Interviewer: The starting design is a 94-residue minibinder against a serine/threonine kinase protein from Cyanophyceae, possibly a single domain of it.

Target: MITLSLMNPAQGTSIRDWSFTEETVIRIGRAPDNEVVLLSSVVSRHHVELRRERAHWEIFSLGANGTFIDGEQVTDQAKLMDGATIRLAASGPIIQVKIDHP

Starting design: MRVIRLSEKEFIDMLKDEEKREFALDILMQGIYVAAEEYMEEKGITAEELIRMLEKQRDKLLKLAKKRDFEKIRKIIKKYVEEYELEEVISLED

Backbone model:
């Protein structure tokens, strides 16, 4: 199971959580066809894609304004670790990742 | 789903800060979207229509914030909180 939490930076609390148990692809962006819809103006319509690879998740950066994991920009793809912080665009939304392994 | 609470004062303070105001509006729009998802089917609107409506409201509020018309912004926020039962997103109490 993977849980994605959209964070409120002013208070450090979650605005909303999404939990996915059976999904192997999770798309994040402004377009309504994403599994996670973010309304930030700096987020691309299809900005991030998370793919499950057997025992771990990978993140693919697709958005024009870039994607940052724990402060480091993802150039193409990266392994997504439990507890990682994803920022979409340098000034955009923050998503905290929790990965639970059965 | 987690419950968030951002005081009206905290929200207005973010709008006064030129570096935080757009981010604050994005948070508000996101909260409204999440709350309104439950009502989209009942109101007969699509997700794309809701997103477009919220983008227009964001632009309107951004213009008001740049004019520092925070009283008008407070009235608009109060209407949304009451109409869509958004007390869990923005508290009208300090």
């Amino acid at each position: 199971m993977i849980t994605l939490s959209l964070m409120n930076p002013a208070q450090g609390t979650s605005i909303r959580d999404w939990s996915f148990t059976e999904e192997t692809v999770i798309r994040i962006g402004r377009a309504p066809d994403n599994e996670v819809v973010l309304l930030s103006s700096v987020v691309s319509r299809h900005h991030v894609e998370l793919r499950r690879e057997r025992a771990h998740w990978e993140i693919f950066s697709l958005g024009a304004n870039g994607t940052f994991i724990d402060g480091e920009q993802v150039t193409d793809q990266a392994k997504l670790m439990d507890g990682a912080t994803i920022r979409l665009a340098a000034s955009g939304p923050i998503i905290q990742v929790k990965i639970d392994h059965p | 789903m987690r419950v968030i609470r951002l005081s009206e004062k905290e929200f207005i303070d973010m709008l006064k800060d030129e570096e935080k105001r757009e981010f604050a509006l994005d948070i508000l729009m996101q909260g409204i979207y999440v709350a309104a998802e439950e009502y989209m089917e009942e109101k007969g609107i699509t997700a794309e229509e809701l997103i477009r409506m919220l983008e227009k409201q964001r632009d309107k509020l951004l213009k008001l914030a740049k004019k520092r018309d925070f009283e008008k912004i407070r009235k608009i926020i109060k209407k949304y909180v009451e109409e869509y039962e958004l007390e869990e997103v923005i508290s009208l109490e300090d």

How does the binder sit?

Designer: All structures and outcomes here are computed predictions, untested by experiment. Helix 2 lies along target residues V37 to S40, with the binder's Q30 hydrogen-bonding to their backbone. The N-terminal loop meets target S14, I15 and D17, while helix 3 reaches target R30, P32 and L39. This is our first baseline, the best design so far, on which variants are built.

Interviewer: If it acquires I4L, E10K, M29K and R58L, which way does binding move?

Designer: Downward, the prediction says. I4 originally rests against target I15, while E10, M29 and R58 graze target Q11, L39 and S41, respectively. The variant cannot be placed reliably, and no single replacement can be blamed.

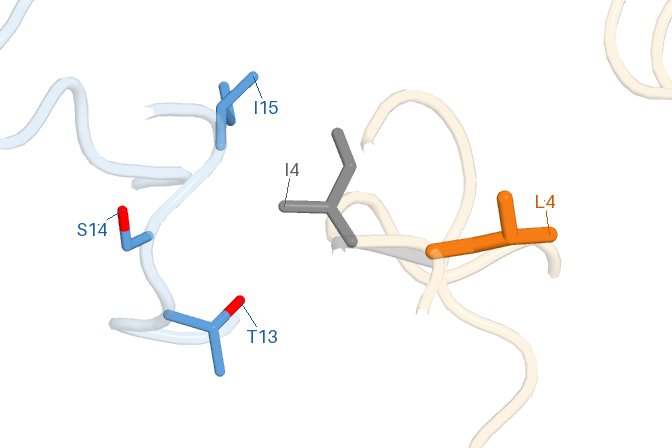
I4L near target T13, S14 and I15, with the old side chain gray, the new one orange and target residues blue. In every panel, a dashed line is a polar contact in that particular model; the text goes by what most predictions agree on, which may be fewer bonds.

Interviewer: Would you expect D26S with E55G to destabilise the complex?

Designer: Yes, that is the predicted result. D26 hydrogen-bonds to target S40, and E55 forms a salt bridge with target R30. Serine has less reach and glycine cannot form that bridge, so either could contribute.

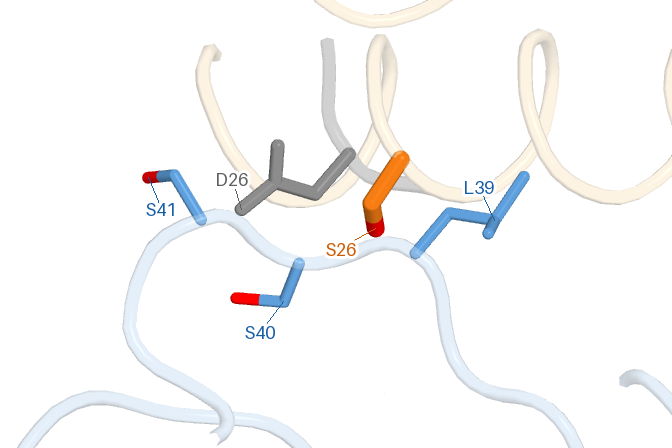
D26S beside target L39, S40 and S41.

Interviewer: Do R2H and M29F reduce affinity?

Designer: Yes, predicted affinity falls. R2 pairs with target D17, a role that histidine, shorter and mostly neutral, would fill poorly. The new ring at 29, near target L39, might also be responsible.

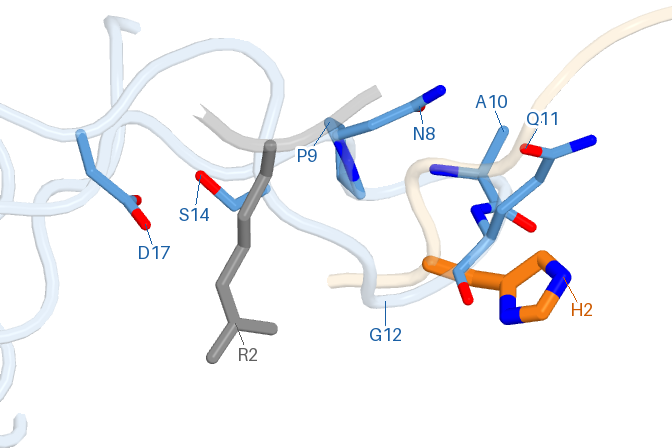
R2H, overlaid on the earlier design's pose, near target S14 and D17.

Interviewer: Would Q30G hurt the binder's grip?

Designer: Yes, modelled binding weakens. Q30 lies against target L6 and L38 and hydrogen-bonds to the backbone of target V37 and L39. Glycine has no side chain to do this, and may also loosen helix 2.

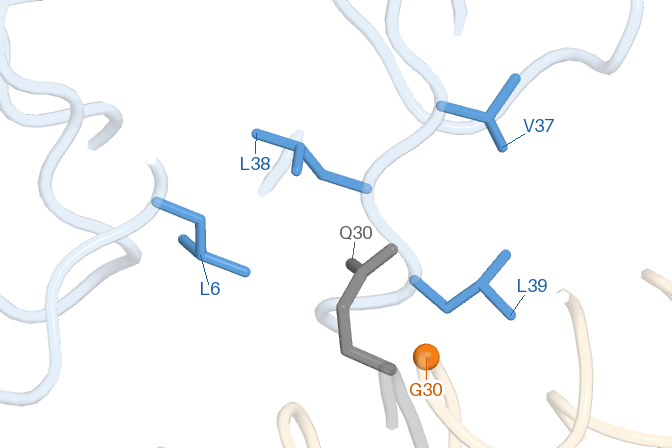
Q30G among target L6, V37, L38 and L39.

Interviewer: Suppose the baseline takes F23K, I27V, A47E and I51L. Where does binding go?

Designer: Most likely down. F23 touches target P9, I27 meets target I15, and I51 covers target P32 and L39, with A47 just reaching that proline. Adding charges and reshaping side chains plausibly disturbs these nonpolar contacts.

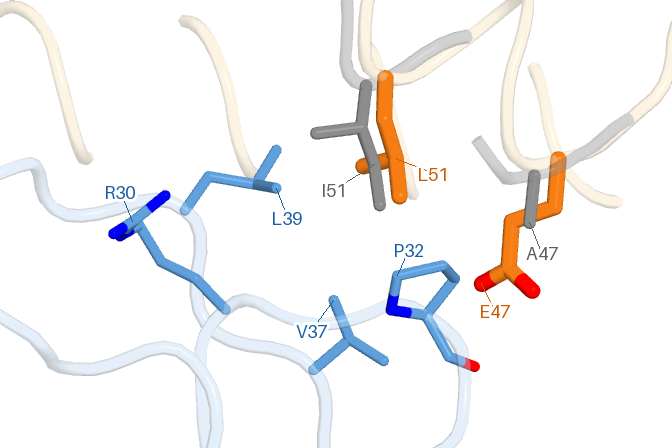
I51L and A47E near target R30, P32, V37 and L39.

Interviewer: Would E22Q, D26L, E48F and I51M destabilise the complex?

Designer: Yes, it is likely less stable. Leucine cannot reproduce D26's hydrogen bond to target S40, and methionine may fit target P32 and L39 differently from I51. E22 and E48 make only marginal contact, but the effects cannot be separated.

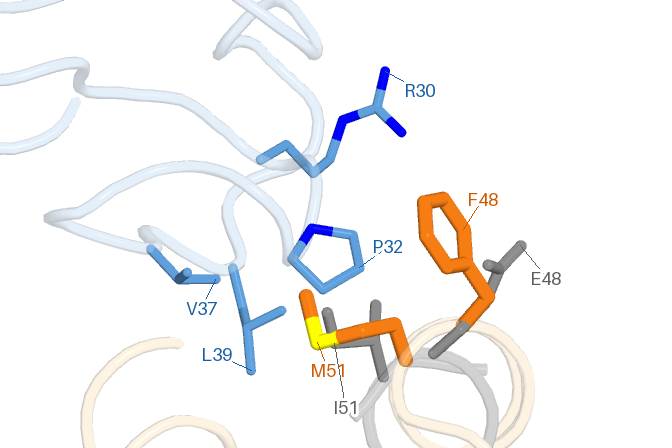
I51M and E48F near target R30, P32, V37 and L39.

Interviewer: Does L15A lower affinity?

Designer: No, predicted affinity stays about level. Neither side chain at this helix 1 position makes steady target contact. Elsewhere, D26 gains a hydrogen bond to the backbone of target S41 and M29 settles against target L39, without evident benefit, so the replacement is not kept.

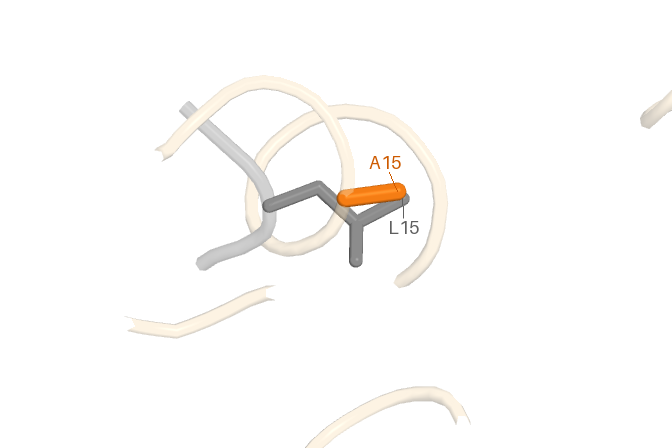
L15A, with no target residue close enough to draw.

Interviewer: Would M14A, D26I, Y33W and E48V loosen the grip?

Designer: Yes, binding is expected to weaken. M14 contacts target A10, D26 bonds to target S40, Y33 lies across target V37 and L39, and E48 skims target P32. Lost packing, a lost hydrogen bond or tryptophan's bulk could each matter.

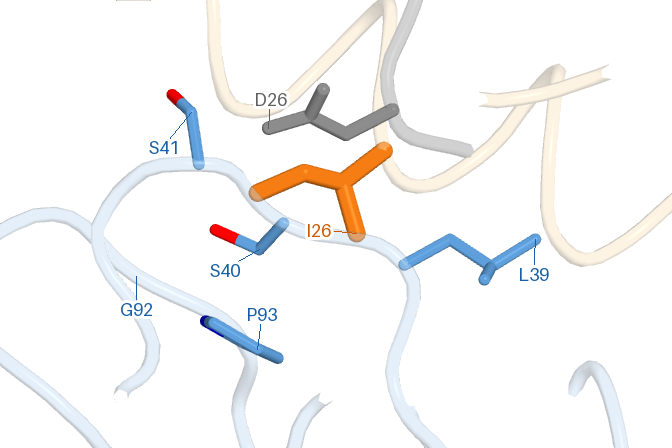
D26I near target L39, S40, S41 and P93.

Interviewer: With I4S and M40A, which direction does binding take?

Designer: Probably neither, and the baseline stays. Position 4 trades nonpolar contact with target I15 for a hydrogen bond to the backbone of target S14, perhaps an even exchange. Binder position 40 has no lasting contact before or after.

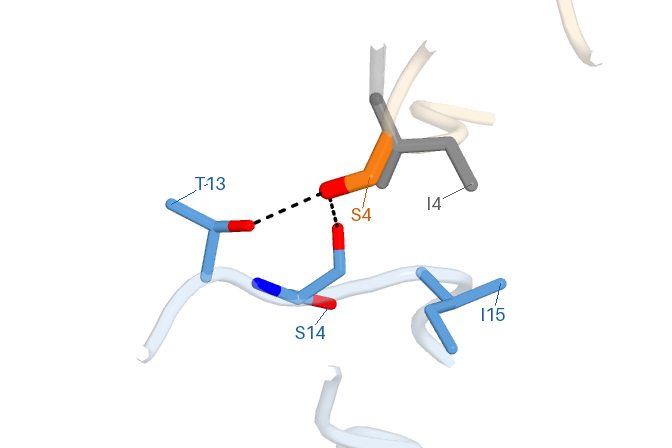
I4S beside target T13, S14 and I15.

Interviewer: Would you expect D26S alone to destabilise the complex?

Designer: Yes, it likely does, even with E55 intact. Aspartate both touches and hydrogen-bonds to target S40. Serine is polar too, but may lack the reach or charge that suits this spot.

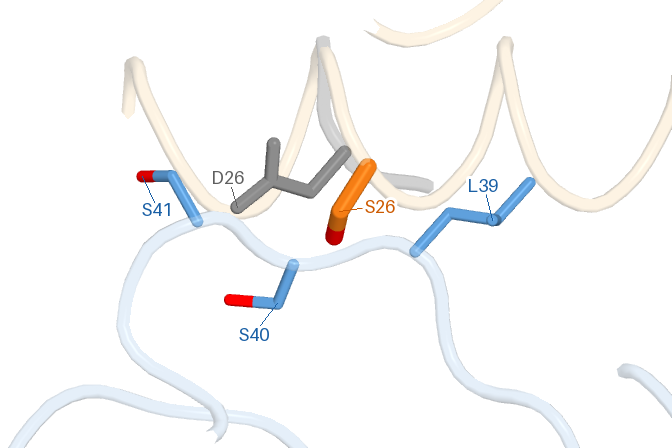
D26S near target L39, S40 and S41.

Interviewer: Do I4F and V34E reduce affinity?

Designer: No, they raise predicted affinity, and this becomes the baseline. F4 keeps the contact with target I15. E34 lies against target R16 as valine did, but adds a salt bridge, and binder E48 gains another with target R45. Charge pairing is a plausible reason, though neither replacement is isolated.

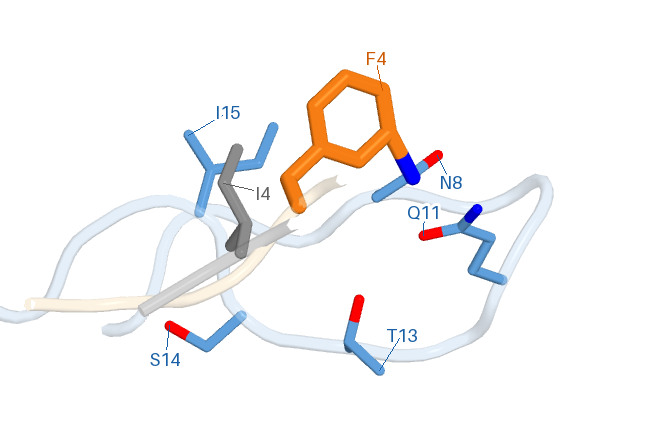
I4F near target N8, Q11, S14 and I15.

Interviewer: Would E22K, M29I, E34V and I51L hurt the grip?

Designer: Yes, computed binding weakens greatly. Restoring valine removes the charge that pairs with target R16, and I51L reshapes a side chain facing target P32 and L39. Positions 22 and 29 only brush the target, but may share the blame.

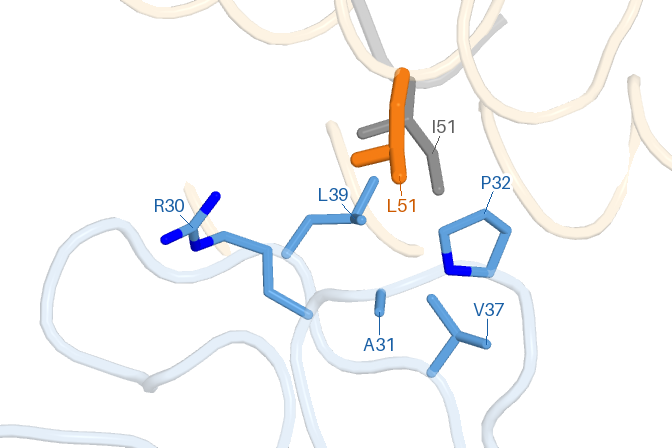
I51L near target R30, P32, V37 and L39.

Interviewer: If the baseline acquires Q30N, where does binding move?

Designer: Sharply upward in the prediction, so N30 is carried forward. Asparagine, one carbon shorter, keeps the hydrogen bonds to the backbone of target V37 and L39, and leans on target L39 instead of L6. Elsewhere, F4 gains contact with target R16, F23 reaches target I15, and E10 hydrogen-bonds to target Q11. Considering the glycine result, I infer that the amide matters and a shorter one seats the binder better.

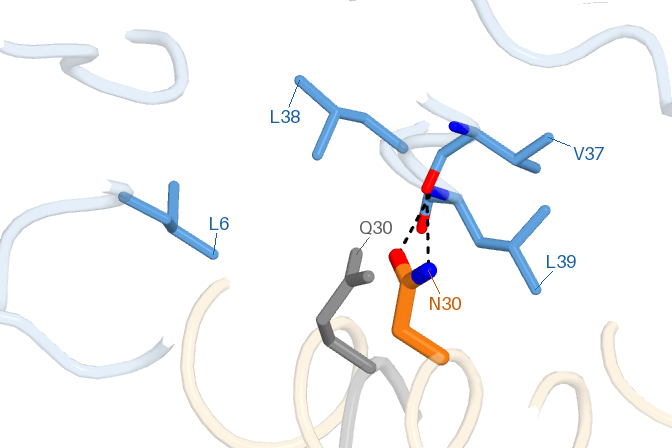
Q30N among target L6, V37, L38 and L39.

Interviewer: Would F23H destabilise the complex?

Designer: Yes, the predicted loss is large. F23 spans target P9 and I15, both nonpolar. Histidine's smaller, more polar ring presumably suits that patch poorly, although the variant gives no dependable structure to inspect.

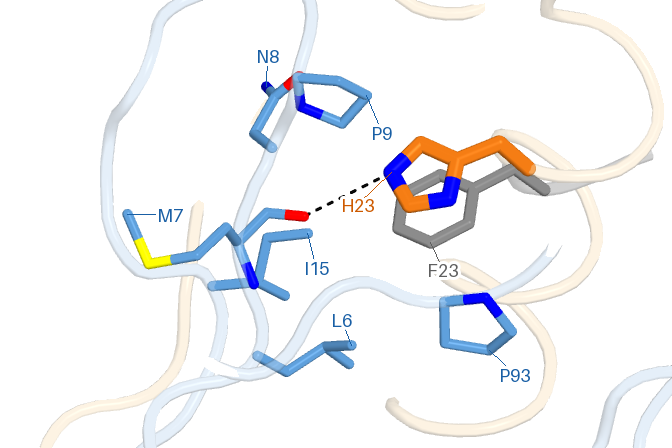
F23H near target N8, P9 and I15.

Interviewer: Do F4I, R5M, I27M and I51W reduce affinity?

Designer: Yes, modelled affinity drops steeply. F4 covers target I15 and R16, while R5 pairs backbone to backbone with target I15 and forms a salt bridge with target D17, which methionine cannot. I27 fits against target L6 and I15, and I51 against target P32 and L39, where tryptophan may be too large. Any of the changes could contribute.

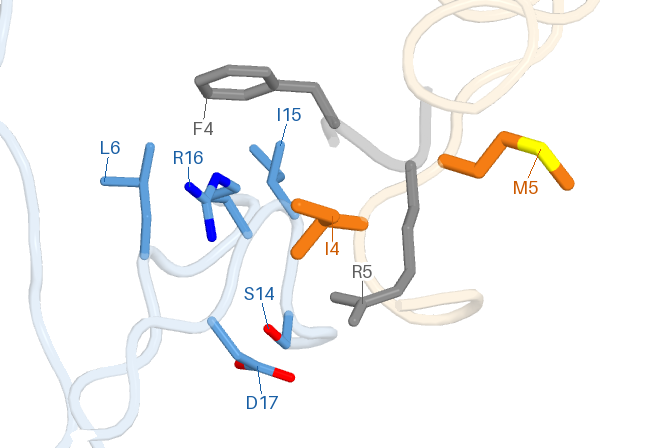
F4I and R5M, overlaid on the earlier design's pose, near target I15, R16 and D17.

Interviewer: Would M14S, E22Q, D26R and Y33E hurt the grip?

Designer: Yes, it is predicted to be far weaker. In this baseline M14 meets target P9, D26 sits against target L39 and S40, and Y33 covers target V37 and L39, while E22 is peripheral. Serine and glutamate offer less nonpolar surface, and arginine reverses a charge and adds bulk, all possible causes.

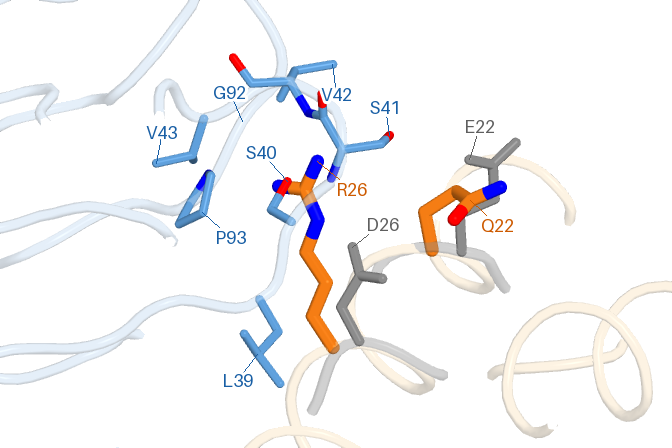
D26R and E22Q, overlaid on the earlier design's pose, near target L39, S40 and S41.

Interviewer: Given V3I, E8K, K20Y and K78R, which way does binding go?

Designer: Upward, most likely, and all are kept. K20 touches target A10, whereas Y20 covers target P9 as well, and aromatic rings often stack well on proline. Position 3 still only grazes target I15 and R16, positions 8 and 78 make no steady contact, and E10 loses its bond to target Q11. Tyrosine offers the most visible explanation, but its share is unproven.

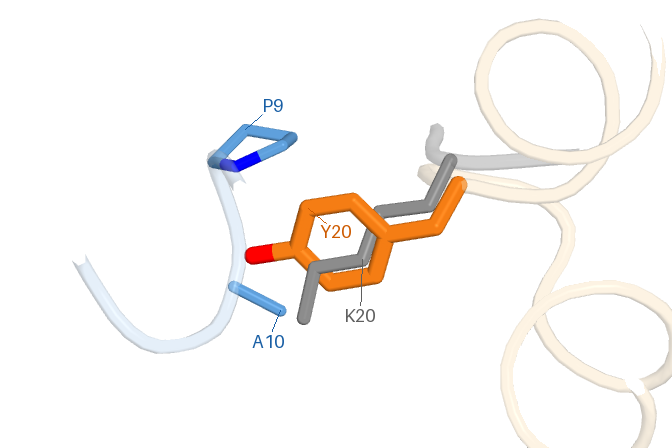
K20Y beside target P9 and A10.

Interviewer: Which design is best overall?

Designer: This last variant, carrying V3I, I4F, E8K, K20Y, Q30N, V34E and K78R. It is predicted to bind far better than the start, with a confidently modelled interface.

Final design: MRIFRLSKKEFIDMLKDEEYREFALDILMNGIYEAAEEYMEEKGITAEELIRMLEKQRDKLLKLAKKRDFEKIRKIIRKYVEEYELEEVISLED

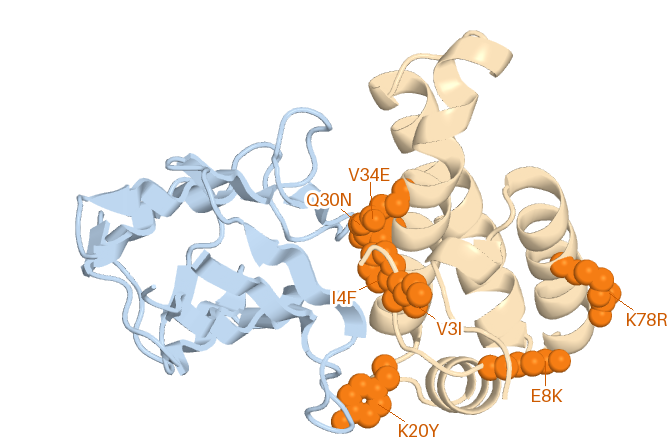
The final complex, with the target pale blue, the binder pale orange and side chains that differ from the start as orange spheres.

Interviewer: What does this target want from a binder?

Designer: The predictions favor a short amide at binder position 30, bonding to the backbone of target V37 and L39, phenylalanine at 23 against target P9 and I15, and aspartate at 26 beside target S40. Single replacements support each choice and argue against glycine, histidine and serine, respectively.

Less certainly, because the evidence comes from combined replacements, they favor aromatic rings at 4, 20 and 33, over target I15, P9 and L39 respectively, and isoleucines at 27 and 51. Glutamates at 34, 48 and 55 complement target R16, R45 and R30. The predictions discourage removing those acids or putting charge onto the nonpolar patches.